Designing a minibinder against an SCP2 domain-containing protein

The target is an SCP2 domain-containing protein from Alphaproteobacteria.

Target sequence: MSLDSITAEIRDKAQSMDANGKTIKIDFQGDGTIFIDGANTPPTVSNDDNDADVTLIISEENFEGLMDGSLNPQMAFMMGKLKIDGDMGLALKLGDLFS

Starting binder sequence: SEEELREAMEKGPGEAFKFFLRQYQYATPEQKRETRRRIEEMKRRGASEEEIVAYINRAFLEYARRALQ

Predicted complex (target, then binder):
């Protein structure tokens, strides 16, 4: 999938997300970013590389696996495929992105 | 508690992951490393993903219980 396709899927999932005025970034490790701005209702989504309250660090391929259910998020996190940096309290909302 | 874990798992992978993250923060670096090593061993043994995830959830629930005593 392309970054644009992933961004569209995230924008759909963000419709029901409660980001409580916080910002979330998904860092594809040099292959682009997705920035979720929870200051809006629903949150807005862009590909801008801004500082965020929490950053999800993962490859595009592994993120696609999380979204389509082929990769279990606990497994990904324990095996180092998914890293979370920043506000741990906010990290709990990342579960809203997974199938 | 194990009841809370079961409820989170019934709601789906997102809720289960949220519950896991709450417990994960209580684990020591050594506990995290040992659990990862056990996961690799389970994969080599041919354990199913469901079995491995169940182990992860129980392990981190126990680590959190010890930390909160």
């Amino acid at each position: 999938m392309s970054l644009d396709s992933i961004t569209a899927e995230i924008r759909d999932k963000a419709q029901s997300m409660d980001a409580n005025g916080k910002t979330i970034k998904i860092d594809f490790q040099g292959d682009g970013t997705i920035f979720i701005d929870g200051a809006n209702t629903p949150p807005t989504v862009s590909n801008d590389d801004n500082d965020a309250d929490v950053t999800l660090i993962i490859s595009e391929e592994n993120f696609e696996g999380l979204m389509d259910g082929s990769l279990n998020p606990q497994m990904a996190f324990m095996m180092g495929k998914l890293k979370i940096d920043g506000d741990m309290g906010l990290a709990l909302k990342l579960g809203d992105l997974f199938s | 508690s194990e009841e809370e874990l079961r409820e989170a798992m019934e709601k789906g992978p997102g809720e289960a992951f949220k519950f896991f993250l709450r417990q994960y923060q209580y684990a020591t670096p050594e506990q995290k490393r040992e659990t990862r090593r056990r996961i690799e061993e389970m994969k080599r043994r041919g354990a199913s993903e469901e079995e491995i995830v169940a182990y992860i959830n129980r392990a981190f629930l126990e680590y959190a219980r010890r930390a909160l005593q």

All structures and changes in binding described here are computed predictions, not measurements.

1. What happens when the binder takes Phe17→Leu in helix 2, with Glu49→Thr and Phe60→Leu in helix 4? Prediction: this mutant binds far worse than the starting design, which is kept. Phe17 lies against the target's Pro73, Gln74, Phe77, Leu82 and Phe98, whereas the smaller leucine reaches only Pro73 and Phe98. Leu60 loses the hold that Phe60 had on target Met78, while Thr49 rests on target Met75. Losing two large hydrophobic rings probably outweighs that addition, though their effects cannot be separated here.

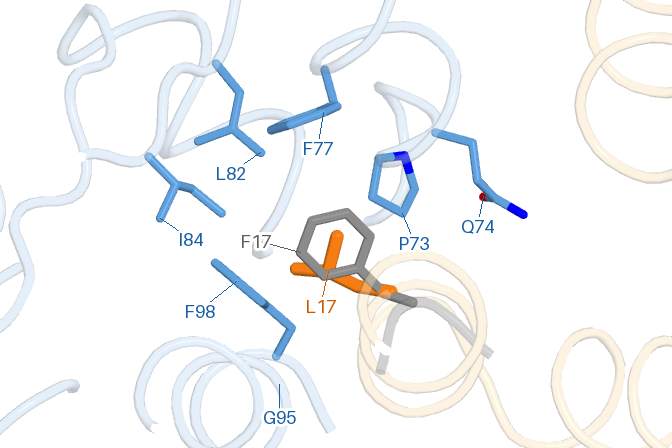
Phe17→Leu, with the old side chain in gray, the new one in orange, and target residues including Pro73, Phe77 and Phe98 in blue. These views use one predicted model apiece and draw its polar contacts as dashes; only those that persist from model to model count as bonds in the text.

2. What does Ala54→Phe in binder helix 4 do? Prediction: the modelled interaction is essentially unchanged, and the starting design stays. Neither side chain makes lasting contact with the target, so the added hydrophobic surface presumably has no partner there.

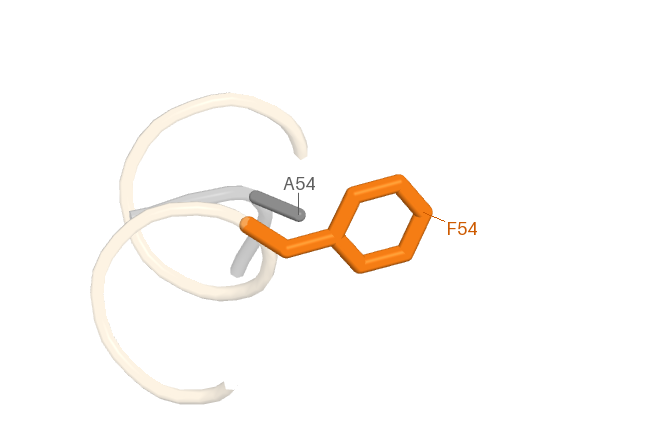
Ala54→Phe, with no target residue near enough to be drawn.

3. How does Pro13→Asn, at the start of binder helix 2, fare? Prediction: the modelled interaction gets stronger, and this mutant becomes the best design so far. Pro13 rested against target Ser99. Asn13 lies against target Pro73 and forms a backbone-to-backbone hydrogen bond with Ser99. Unlike proline, asparagine has a backbone NH to donate, which may help secure this end of the helix. The gain comes even though binder Tyr24 loses contact with target Met78.

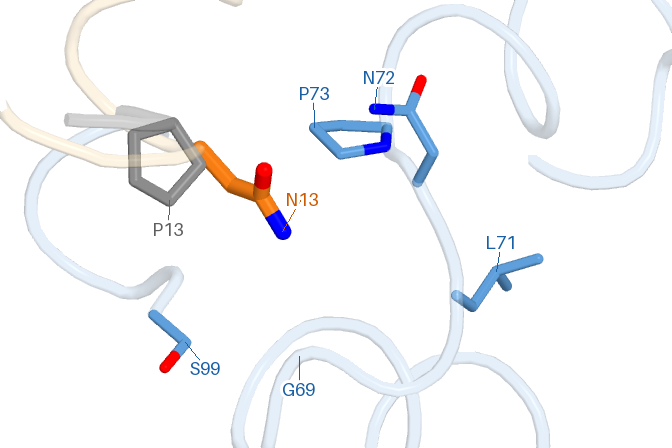
Pro13→Asn beside the target's Leu71, Asn72, Pro73 and Ser99.

4. With Asn13 carried forward, what follows from Leu61→Ile in binder helix 4? Prediction: binding stays about the same, and the substitution is not kept. The two residues are similar in size and hydrophobicity, and neither engages the target steadily.

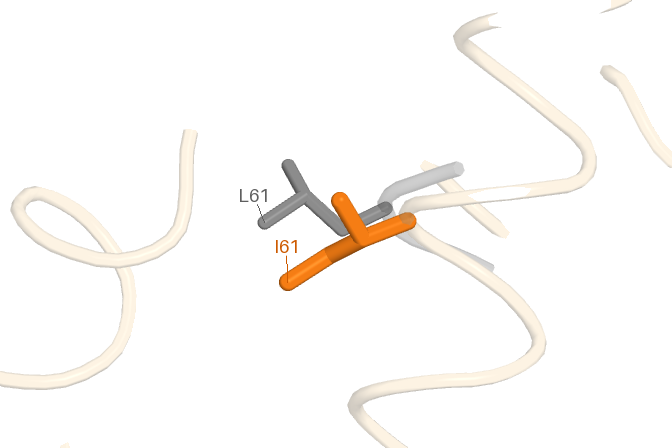
Leu61→Ile, with no target residue within drawing range.

5. What is the effect of Phe20→Val in binder helix 2, with Glu40→Lys and Lys43→Asp in helix 3? Prediction: the modelled interaction gets much weaker, and the mutant is dropped. Phe20 spans the target's Gln74, Phe77 and Met78, but the short valine reaches only Gln74. Both charge reversals give up contact with target Met79, which was already faint for Lys43. Uncovering the hydrophobic Phe77 and Met78 is a likely cost, although Phe20→Val is not tested alone.

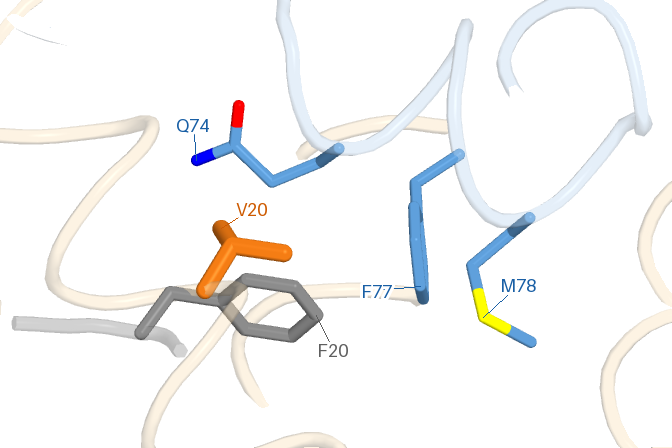
Phe20→Val beside the target's Gln74, Phe77 and Met78.

6. How does binder helix 2 respond to Gly14→Tyr, Ala16→Gln and Arg22→Asn? Prediction: the mutant binds far worse and is set aside. Tyr14 presses against the target's Pro73, Gly95 and Phe98, but neighbouring Asn13 loses both its Pro73 contact and its hydrogen bond to Ser99. Asn22 no longer reaches target Leu92 as Arg22 did, and Gln16, like alanine, only grazes target Gln74. One possible reading is that a ring in place of glycine crowds the start of the helix out of position.

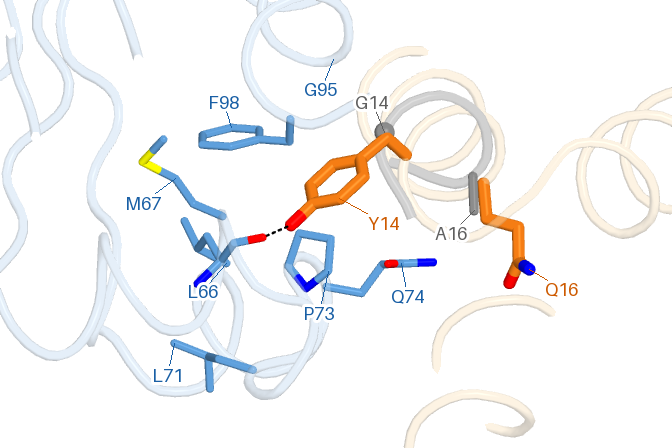
Gly14→Tyr and Ala16→Gln, with target residues including Pro73, Gln74, Gly95 and Phe98.

7. What comes of Asn57→His in binder helix 4? Prediction: the modelled interaction gets weaker, so Asn57 stays. Histidine keeps asparagine's hydrogen bond to target Gln74 and also lies against that residue, while the backbone of binder Ala16 gains a hydrogen bond to it. These added contacts do not explain the decline.

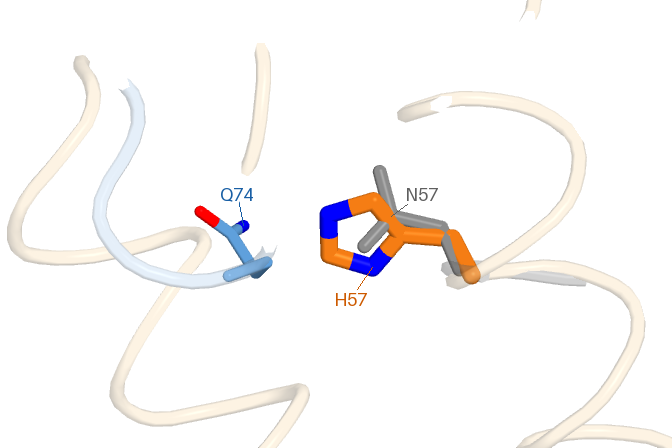
Asn57→His beside target Gln74.

8. What if the binder takes Gly12→Gln in the loop before helix 2, with Leu21→Val and Tyr24→Pro in that helix? Prediction: binding is far worse, and the mutant is dropped. No reliable bound arrangement emerges, so only the old contacts are known. Gly12 brushed the target's Ser99, Leu21 sat against Phe77, Ala91 and Leu92, and Tyr24 met Phe77. Proline interrupts helical hydrogen bonding and valine is shorter than leucine, so either could disturb the fit, as could the loss of a flexible glycine.

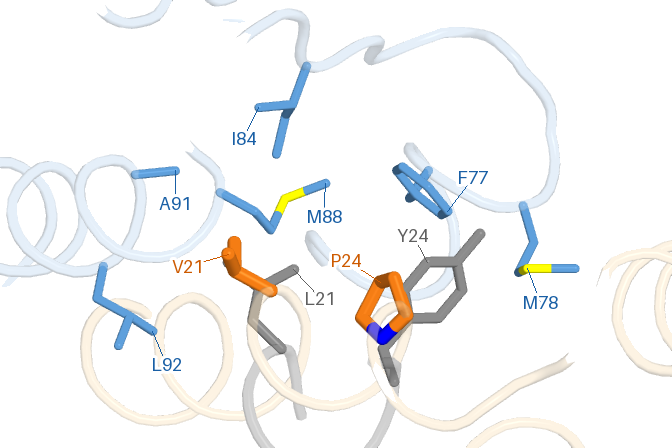
Leu21→Val and Tyr24→Pro, with target residues including Phe77, Met78, Ala91 and Leu92.

9. How do Lys18→Arg and Tyr24→Thr in binder helix 2 work with Ile56→Phe in helix 4? Prediction: the modelled interaction becomes much weaker, and none is kept. The binder's placement is again too uncertain to read new contacts. Previously, Lys18 lay along the target's Leu92 and Gly95 and formed a salt bridge with Asp96, Tyr24 met Phe77, and Ile56 fitted against Gln74 and Met78. Arginine keeps the charge but changes its geometry, threonine is much shorter than tyrosine, and phenylalanine may overfill the space. Any of these could be responsible.

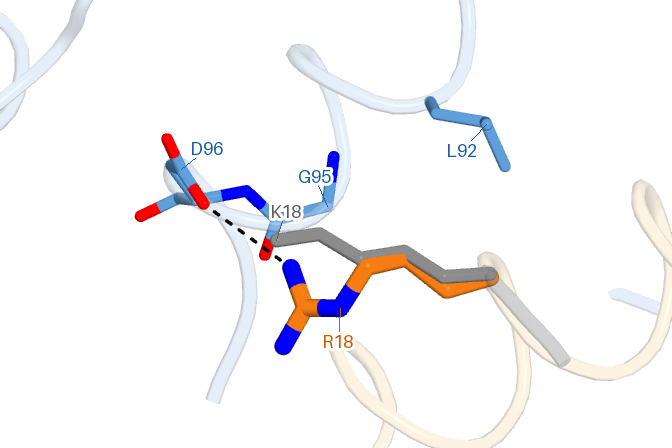
Lys18→Arg beside the target's Leu92, Gly95 and Asp96.

10. What results from Ala16→Pro and Tyr24→His in binder helix 2, with Glu40→Lys in helix 3? Prediction: this mutant binds far worse and is discarded. His24 retains the contact with target Phe77, and Pro16 still only skims target Gln74, but Lys40 loses target Met79. Elsewhere, Asn13 parts from the target's Pro73 and Ser99, and Phe17 from Phe77. Proline may distort the start of the helix, though the three substitutions cannot be disentangled.

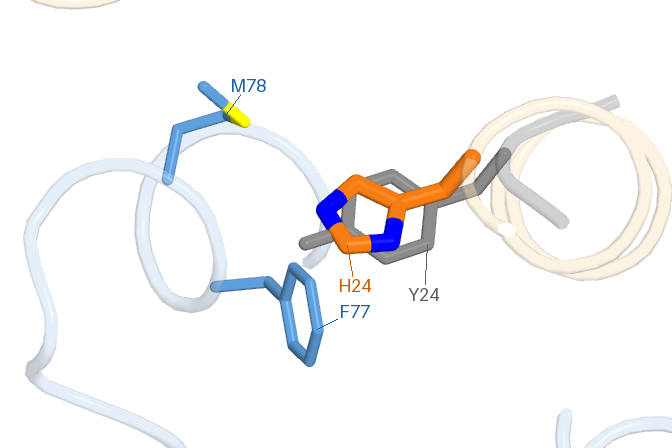
Tyr24→His beside the target's Phe77 and Met78.

11. What does Tyr24→Gln in binder helix 2 do alone? Prediction: the modelled interaction holds about level, and Tyr24 stays. Glutamine still lies against target Phe77, suggesting that an aromatic ring is not essential here. Asn13 gains hydrogen bonds to the target backbone at Leu66 and Leu71, while Phe17 trades the target's Gln74 and Phe77 for Leu94. These shifts may offset one another.

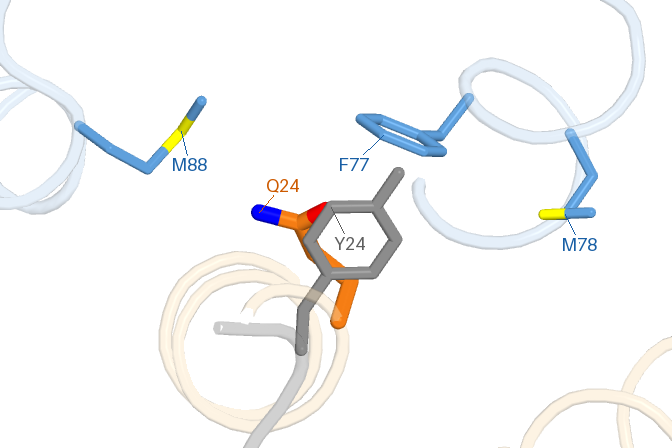
Tyr24→Gln beside the target's Phe77, Met78 and Met88.

12. How does Leu21→Met in binder helix 2 compare? Prediction: binding is much the same, and leucine is retained. Methionine keeps the target's Phe77 and Leu92 but misses Ala91, and binder Phe17 slips away from Phe77 and Ile84. A flexible hydrophobic side chain of similar size appears to cover this nonpolar patch adequately.

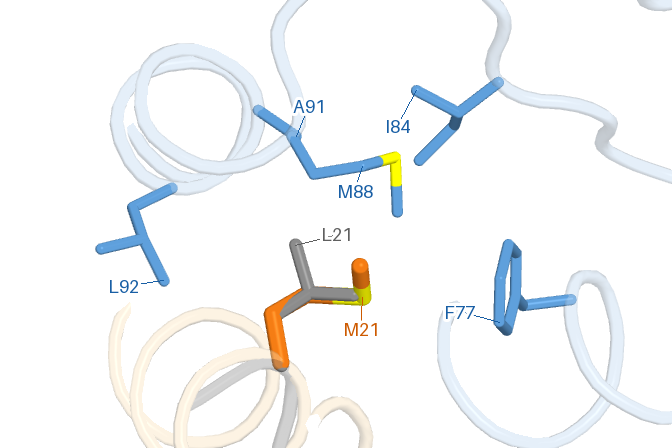
Leu21→Met, with target residues including Phe77, Ile84, Ala91 and Leu92.

13. What happens with Met9→Glu, Lys43→Ala and Glu49→Asp, in binder helices 1, 3 and 4 respectively? Prediction: the modelled interaction shows no clear change, so none is carried forward. Position 9 has no steady target contact either way, Ala43 stays marginal to target Met79, and Asp49 rests on target Met75 as glutamate did. Binder Val53 and Ile56 gain Met75, Tyr24 regains Met78, and Glu40 loses Met79. The substituted positions seem peripheral enough to accept these changes.

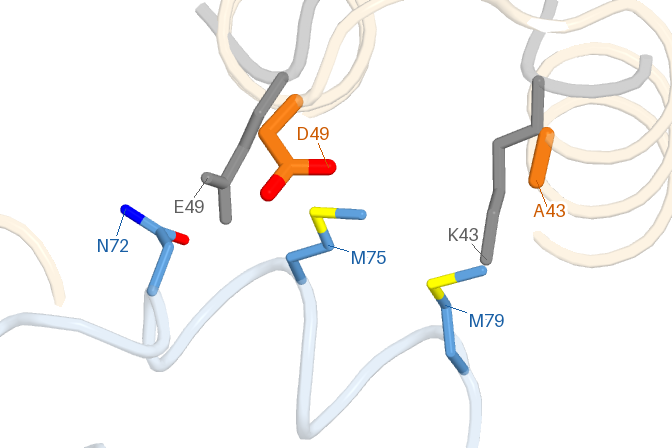
Glu49→Asp and Lys43→Ala beside the target's Asn72, Met75 and Met79.

14. What is the effect of Ala16→Gly in binder helix 2, with Glu49→Lys and Phe60→Arg in helix 4? Prediction: the mutant binds far worse and is not kept. Gly16 still grazes target Gln74, and Lys49 still meets target Met75 despite the reversed charge. The clear loss is at position 60, where charged arginine does not reproduce phenylalanine's contact with target Met78. That is a plausible cause, though glycine could also loosen helix 2.

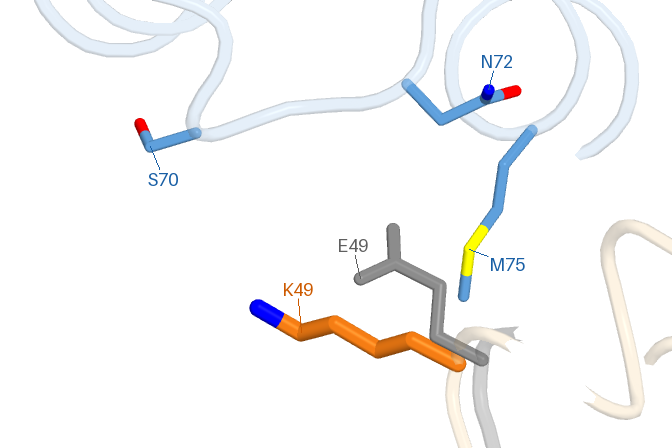
Glu49→Lys beside the target's Ser70, Asn72 and Met75.

15. What does Phe60→Met in binder helix 4 do alone? Prediction: the modelled interaction gets much weaker, so Phe60 stays. Although hydrophobic, methionine fails to hold target Met78. Binder Tyr24 picks up Met78, while Phe17 loses the target's Gln74 and Phe77. Leucine and arginine at position 60 also lost Met78, and this single substitution shows that the position matters in its own right. The rigid ring probably suits methionine's sulfur-containing side chain and may also brace the binder's helices.

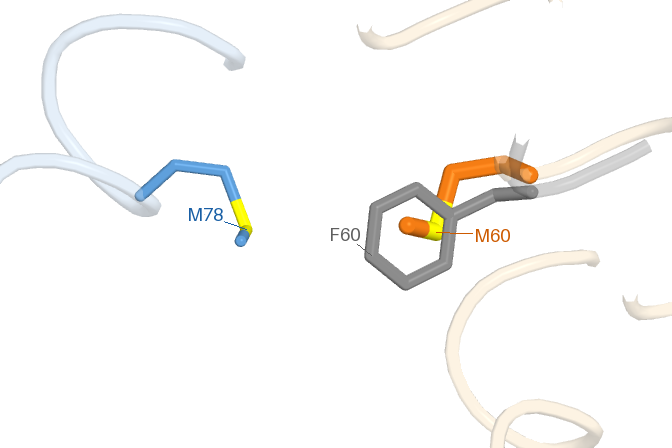
Phe60→Met beside target Met78.

16. How do Glu10→Lys, Thr35→Val and Leu61→Ile, in binder helices 1, 3 and 4 respectively, fare together? Prediction: this mutant binds better and becomes the best design so far. Only position 35 touches the target steadily. Valine replaces threonine's hydroxyl with a methyl group, a plausible better match for target Met78, which both residues contact. Tyr24 also regains Met78, while Glu40 loses target Met79. Leu61→Ile made little difference alone, but neither of the other substitutions is isolated, so the credit belongs to the combination.

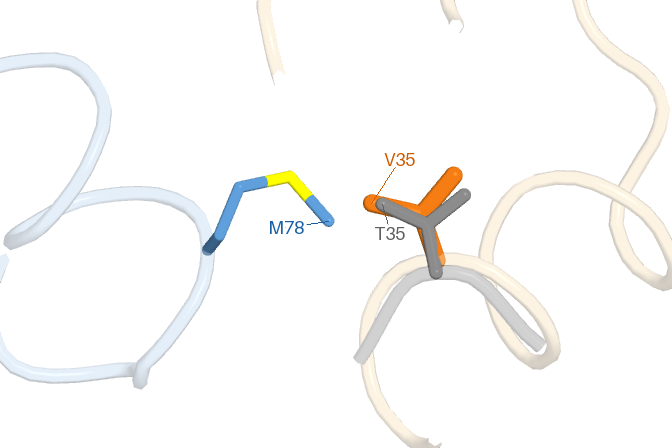
Thr35→Val beside target Met78.

The best design overall carries Glu10→Lys, Pro13→Asn, Thr35→Val and Leu61→Ile. It is predicted to bind far better than the starting design, and its interface is modelled with confidence.

Final binder sequence: SEEELREAMKKGNGEAFKFFLRQYQYATPEQKREVRRRIEEMKRRGASEEEIVAYINRAFIEYARRALQ

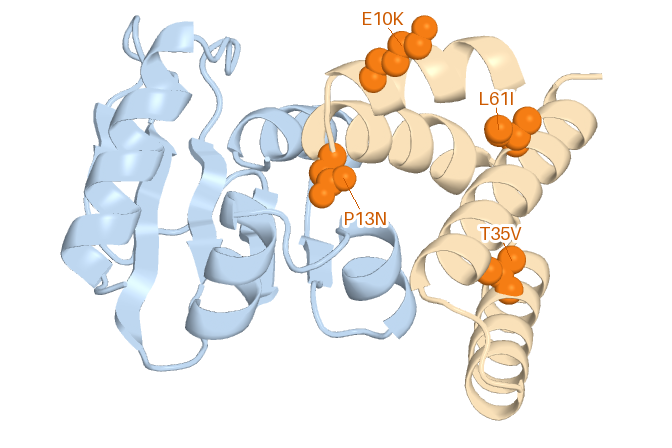
The whole final complex, with the target in pale blue, the binder in pale orange, and side chains that differ from the start as orange spheres.

Against this target, the predictions favor hydrophobic coverage of its Pro73 to Met79 helix and nearby Leu92 and Phe98. Binder Phe17 and Phe20 supply large rings against target Phe77 and its neighbours, and position 21 takes leucine or methionine. Target Met78 is surrounded by binder Phe20, Tyr24, Val35, Ile39, Ile56 and Phe60, with Arg36 hydrogen bonding to its backbone. The evidence for an aromatic ring is firmest at position 60, since positions 17 and 20 were changed only in combinations. Position 24 also accepts glutamine.

Among the polar contacts, the predictions favor asparagine over proline at binder position 13, where the backbones of Asn13 and Gly14 bond to target Ser99, and asparagine over histidine at position 57, facing target Gln74. The final design also keeps the salt bridge from binder Lys18 to target Asp96. The predictions argue against replacing Phe60 and, less directly, against shrinking Phe17 or Phe20, adding bulk at positions 14 or 56, or putting proline within helix 2.